Designing a nanobody against the HxsD-like protein

The target is the HxsD-like protein from a Myxococcales bacterium: MTQLRFHRELYHPEAVAEALSAFAAYAELTRADDDDAIVVEVAPRYPRHARRIVGELQNYALAKTIDRGGAR

The starting nanobody, numbered sequentially along its chain, is: EVQLVESGGGLVQAGGSLRLSCVASGITGDLEWMAWYRQPPGNERDWVATILDDIPSYADSVKGRFTVSRDNAKNTLYLQMNSLEPEDTATYYCWDTDRRIWGQGTLVTVSS

The two are predicted to dock like this:
Amino acid sequence: MTQLRFHRELYHPEAVAEALSAFAAYAELTRADDDDAIVVEVAPRYPRHARRIVGELQNYALAKTIDRGGAR
Amino acid sequence: EVQLVESGGGLVQAGGSLRLSCVASGITGDLEWMAWYRQPPGNERDWVATILDDIPSYADSVKGRFTVSRDNAKNTLYLQMNSLEPEDTATYYCWDTDRRIWGQGTLVTVSS
């Protein structure tokens, strides 16, 4: 179980939503936001790939943020 | 040098089917983490499907219609596309997540 914080100044909220959708088959994802961030609890479904899944989820969210022109 | 080459695109009527292939050459190892993306004309590249080992994942817009698979003996990734709709028109790209390389793309045009 890993907690990720996607700070709203750094990540576009729709980019984070896209990442969660793309990775739902590979991890159980539970979202609980606070004022500063989108907070996601990540429970990888495949222990052999757990670190790769968590890392690539973050890469995906960042790439999609950049595609959307930044966090706004 | 590793290259990904997509093929199998073409013109198809709505409701039809196509099977895309992505052949990897120059690789040293398996195709463990592969994906398909598509770029509709004038739009950005959208995620379609991923396969990690034998575990597939699909975008909501293609679930139940598209199937991703892989044959490591042939170093080939496949995308079976059924019940095609005009909105599926795009250039389809193969992506190797671990090696971070794109193929050159294959055009799929679905006419109504």
């Amino acid at each position: 179980m890993t907690q990720l914080r996607f700070h709203r100044e750094l990540y576009h909220p729709e980019a984070v939503a896209e990442a969660l959708s793309a990775f739902a088959a590979y991890a159980e994802l539970t979202r609980a936001d606070d004022d500063d961030a989108i907070v996601v609890e990540v429970a990888p479904r495949y222990p052999r790939h757990a670190r790769r899944i968590v890392g690539e989820l973050q890469n995906y969210a960042l790439a999609k943020t950049i595609d959307r022109g930044g966090a706004r | 040098e590793v290259q990904l080459v997509e093929s199998g695109g073409g013109l198809v009527q709505a409701g039809g089917s196509l099977r895309l292939s992505c052949v990897a050459s120059g690789i040293t190892g398996d195709l463990e983490w592969m994906a398909w993306y598509r770029q509709p004309p004038g739009n950005e590249r959208d995620w379609v499907a991923t396969i990690l080992d034998d575990i597939p994942s699909y975008a909501d817009s293609v679930k139940g219609r598209f199937t991703v698979s892989r044959d490591n003996a042939k170093n080939t990734l496949y995308l079976q596309m059924n019940s095609l709709e005009p909105e599926d028109t795009a250039t389809y790209y193969c992506w190797d997540t671990d090696r971070r390389i794109w193929g050159q793309g294959t055009l799929v045009t679905v006419s109504s």

Every structure and every effect on binding described here is computed rather than measured.

The first design carries I51Y and I55Y in the binder's CDR2 loop, which amount to a large predicted loss for binding. Binder I51 only grazes target Y26, while I55 rests against target Y26 and Y46 and hydrogen-bonds to Y26 through its backbone. The mutant cannot be placed reliably, so crowding by the new rings is only a guess. The starting nanobody remains the running best.

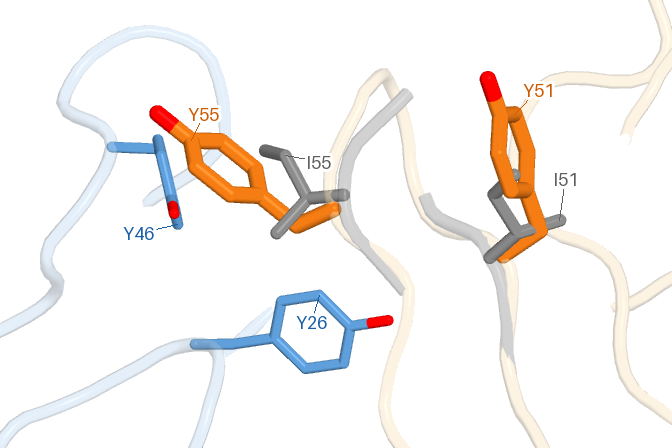
I51Y and I55Y are laid onto the earlier pose beside target Y26 and Y46, with old side chains gray, new ones orange and target residues blue. Dashes in these pictures mark polar contacts in a single prediction; the discussion ignores those that don't recur across predictions.

For L52Y, also in CDR2, the predicted change in binding is a decrease. The leucine sits among target Y26, H49 and I53. With tyrosine, the binder adopts a different pose, in which the ring lies against target Y46 and H49 and the residue hydrogen-bonds to R48 and H49. The new bonds apparently do not repay the lost nonpolar fit.

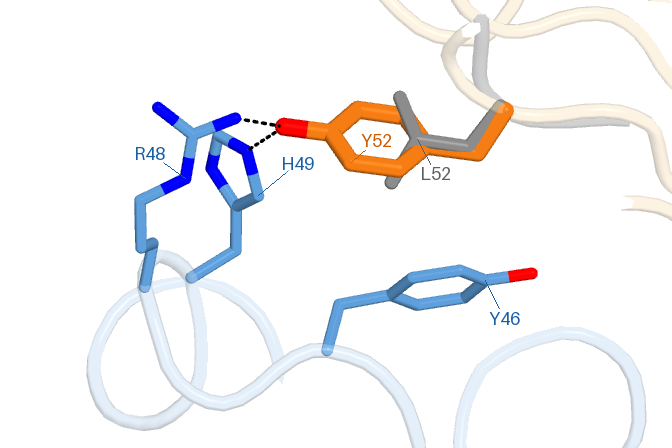
L52Y is shown in the new pose with target Y46, R48 and H49.

Put simply, the CDR2 pair D53S and S57E is expected to make the binder stick much less tightly. Binder D53 forms a salt bridge with target R48 and a hydrogen bond with H49, and S57 lies against target Y26. No dependable pose emerges, but removing a paired charge and putting another beside an aromatic ring could both be costly.

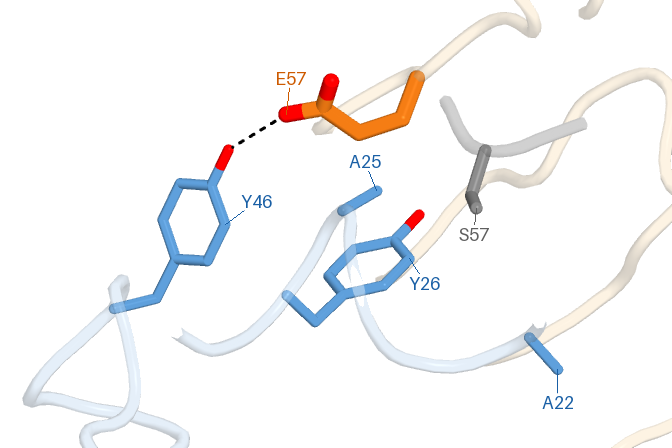
S57E is shown with target A22, A25, Y26 and Y46.

T50V and S57P, together in CDR2, come out as a modelled loss for binding. The pose shifts: V50 touches target A25, Y26 and Y46 but lacks the threonine's backbone hydrogen bond to Y26, and P57 meets target R45 and Y46 instead of Y26. Binder L52 also leaves target Y26 and I53. Despite new contacts elsewhere, the loop seems to lose its hold around Y26.

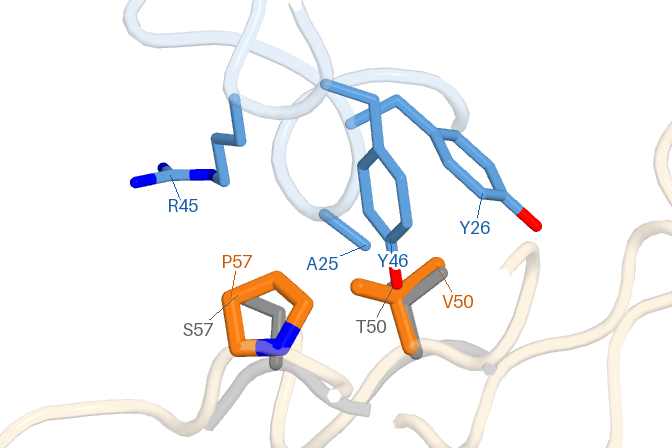
T50V and S57P appear in the new pose with target A25, Y26, R45 and Y46.

For I51L with P56A, the computed change in binding is a large decrease. Both original CDR2 residues only brush the target near its Y26, and the mutant has no trustworthy pose, so contacts do not explain the result. These residues may support the loop's shape, since proline restricts a backbone far more than alanine does.

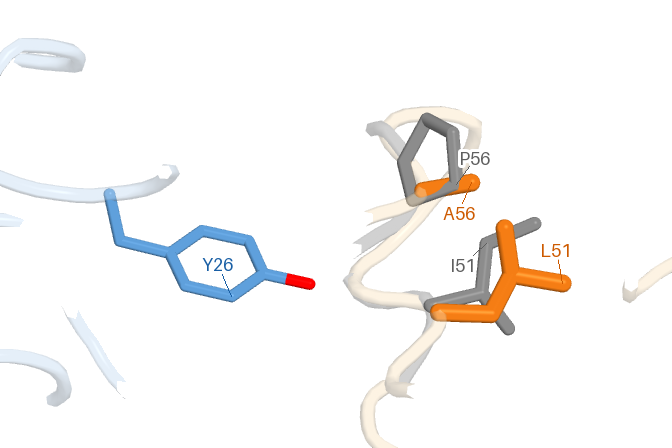
I51L and P56A are shown beside target Y26.

In plain terms, W33Y in CDR1 is predicted to make the binder hold more tightly. Tryptophan lies against target F23, R52 and E56. Tyrosine keeps the last two, and binder W47 gains a contact with target Y60. A smaller ring that still carries a polar group may settle more easily beside these charged residues. This design becomes the running best.

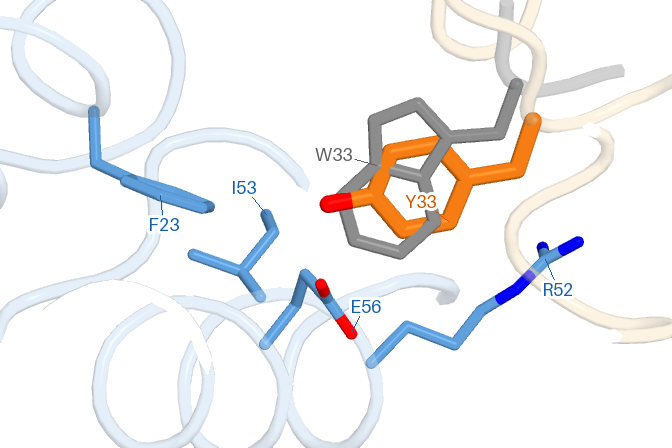
W33Y is shown with target F23, R52, I53 and E56.

Adding I55Y in CDR2 and T97V in CDR3 is a predicted gain for binding. Binder Y55 keeps the backbone hydrogen bond to target Y26 and the contact with Y46, though it no longer leans on Y26. V97 touches target E56, as threonine does. These small differences neither explain the gain nor assign it to one mutation, but tyrosine at 55 is evidently acceptable in this setting. Both mutations carry forward.

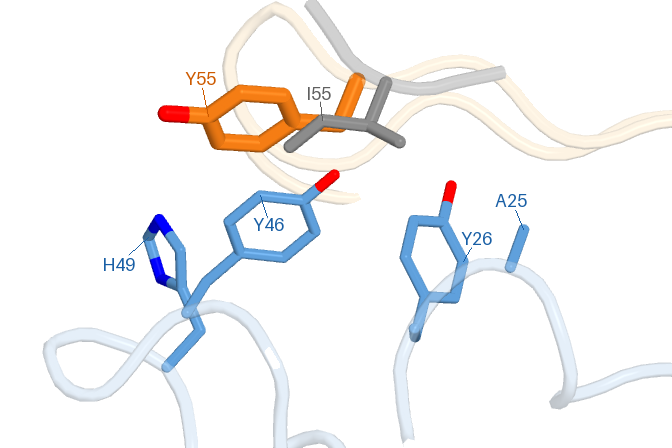
I55Y is shown with target A25, Y26, Y46 and H49.

For Y33F with the reversion Y55I, the predicted effect is a steep decrease in binding. Binder F33 keeps target E56 but loses R52, while I55 regains its packing against target Y26. Binder E32 also loses a salt bridge to target R48, and L52 a backbone hydrogen bond to target Y26. Either missing tyrosine could be responsible.

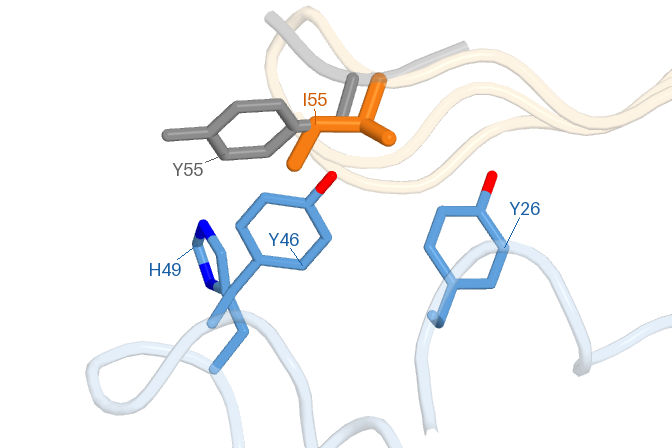
Y55I is shown with target Y26, Y46 and H49.

Simply stated, P56T in CDR2 is expected to loosen binding greatly. The proline makes only glancing contact with target A25 and Y26, yet without it no reliable complex is found. Its value probably lies in holding the neighboring backbone in position for hydrogen bonding.

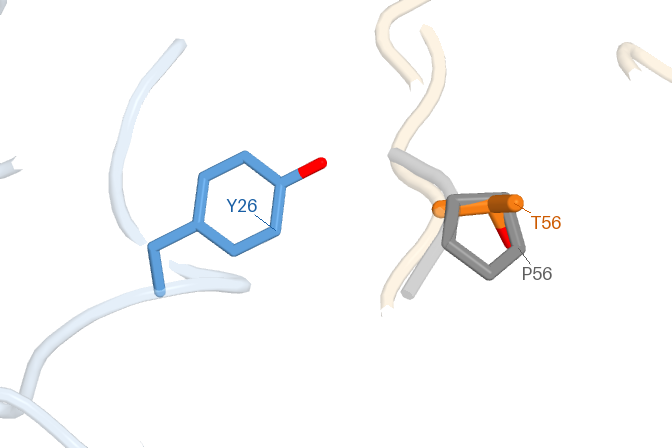
P56T is laid onto the earlier pose beside target Y26.

L52I and Y55L together are a large computed loss for binding. Binder L52 fits against target Y26, H49 and I53, Y55 meets target Y46, and both backbones bond to Y26. The mutant's placement is uncertain. Both replacements are hydrophobic, which suggests that shape matters here as well as nonpolar character.

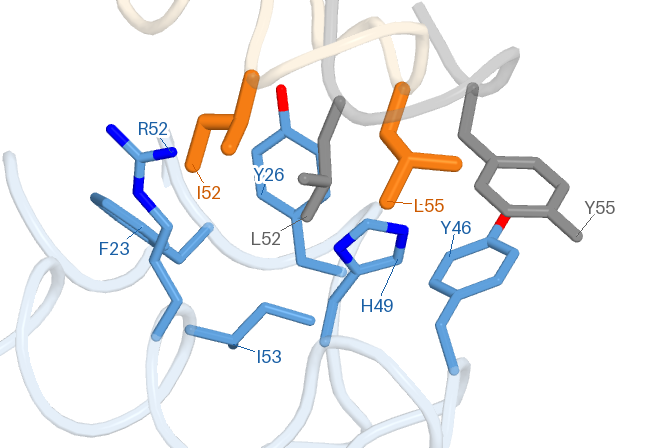
L52I and Y55L are shown with target F23, Y26, Y46, H49, R52 and I53.

For T50I with Y55H, the modelled change in binding is a sharp decrease. Binder I50 keeps the threonine's contacts with target Y26, and H55 adds packing against Y26 and a hydrogen bond to target Y46. One backbone bond to Y26 is lost at binder L52 and another appears at S57. The contacts offer no clear reason for so large a drop.

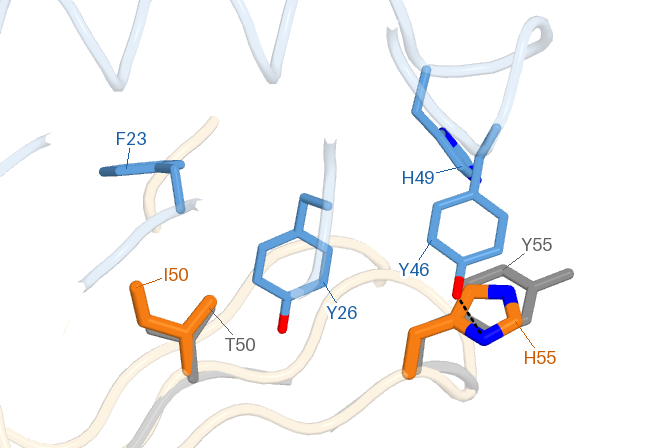
T50I and Y55H are shown with target F23, Y26, Y46 and H49.

Put simply, D98H in CDR3 is predicted to make the binder stick far less tightly. The aspartate forms a salt bridge with target R52, which a mostly neutral histidine cannot replace. That is a plausible cost in this background, although the mutant yields no dependable structure to inspect.

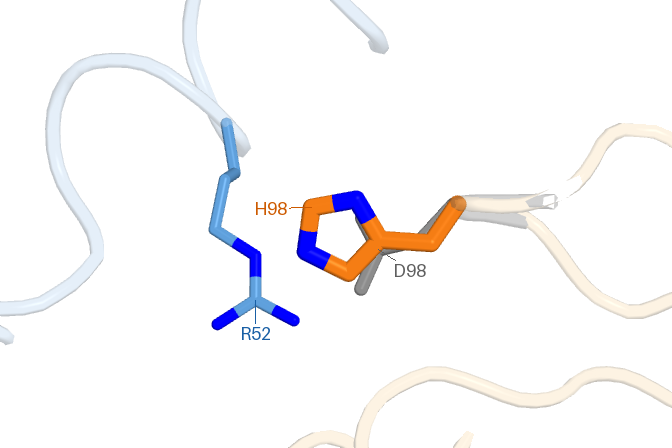
D98H is laid onto the earlier pose beside target R52.

E32D in CDR1 and D53G in CDR2 add up to a heavy predicted loss for binding. Binder E32 forms salt bridges with target R48 and R52, and D53 hydrogen-bonds to target H49. No convincing pose results. The shorter acid may fall short of the arginines, while glycine removes a side chain and may loosen the loop.

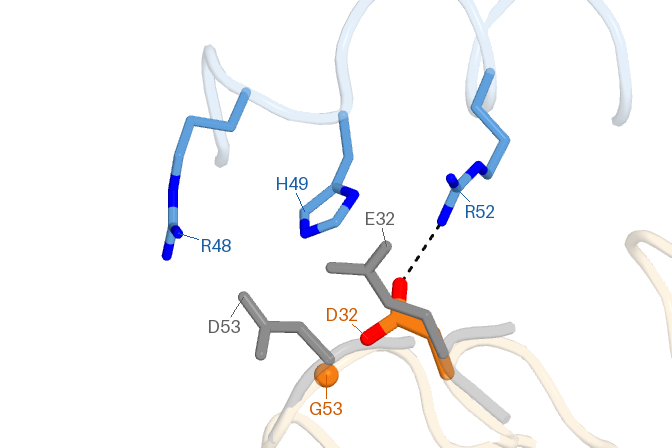
E32D and D53G are shown with target R48, H49 and R52.

For Y33I combined with D98H, the computed change in binding is an increase. The pose shifts, and both positions leave target R52: I33 lies against target F23 and E56, and H98 touches and hydrogen-bonds to E56. Binder Y37, in the framework, gains a hydrogen bond to target E18, and binder E44 escapes the like charge of target D67. In exchange, binder E32 loses target R48 and nears the acidic E56, and binder W47 leaves target Y60. Since D98H alone fares so poorly, the smaller residue at 33 seems to permit a pose in which histidine finds a partner. This design becomes the running best.

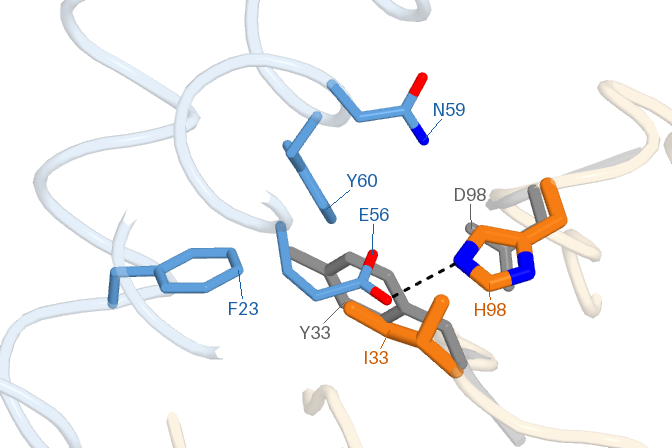
Y33I and D98H appear in the new pose with target F23, E56, N59 and Y60.

In short, I33F with the reversion H98D is expected to weaken binding greatly. Both replaced residues contact target E56, and the mutant cannot be positioned with confidence. It differs from the previous running best only by lacking the hydroxyl of Y33, which suggests that a ring at this position needs a polar group.

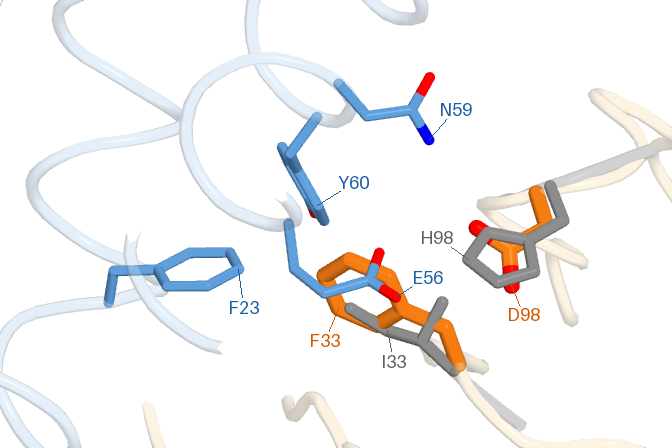
I33F and H98D are laid onto the earlier pose with target F23, E56, N59 and Y60.

I33F alone is a large predicted loss for binding. Even with binder H98 retained, no reliable pose is found. A rigid phenyl ring may not fit where the compact isoleucine meets target F23 and E56.

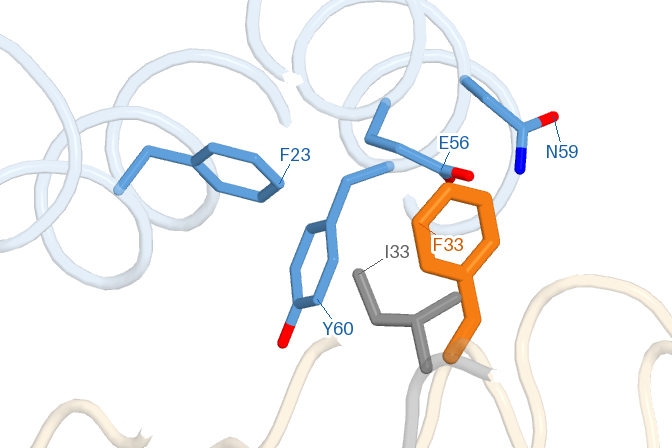
I33F is laid onto the earlier pose with target F23, E56, N59 and Y60.

The best design overall, predicted to bind far better than the start, differs from it by W33I, I55Y, T97V and D98H: EVQLVESGGGLVQAGGSLRLSCVASGITGDLEIMAWYRQPPGNERDWVATILDDYPSYADSVKGRFTVSRDNAKNTLYLQMNSLEPEDTATYYCWDVHRRIWGQGTLVTVSS

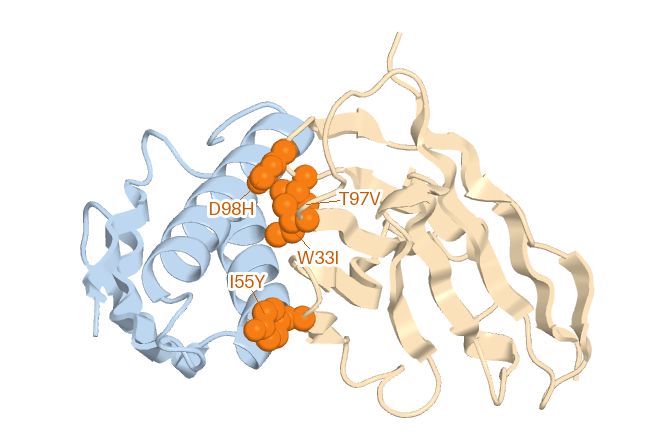
The final complex shows the target in pale blue and the binder in pale orange, with the side chains changed from the start as orange spheres.

The predictions favor a binder whose CDR2 closes around target Y26, with backbone hydrogen bonds from T50, L52 and Y55. They prefer leucine at 52 and proline at 56, and the best design keeps I51, a small S57, and a tyrosine at 55 that reaches target Y46 and H49. Acidic side chains at binder 32 and 53 pair with target R52. Beside target E56, the favored combination is a compact hydrophobic I33 with a hydrogen-bonding H98. Binder W95 and V97 cover target Y60, while framework Y37, W47 and W102 extend the interface to target E18, A22 and D67, respectively.

The predictions disfavor phenylalanine at binder 33, histidine at 98 while 33 is still tyrosine, and most of the changes tried in CDR2, even at positions that scarcely meet the target.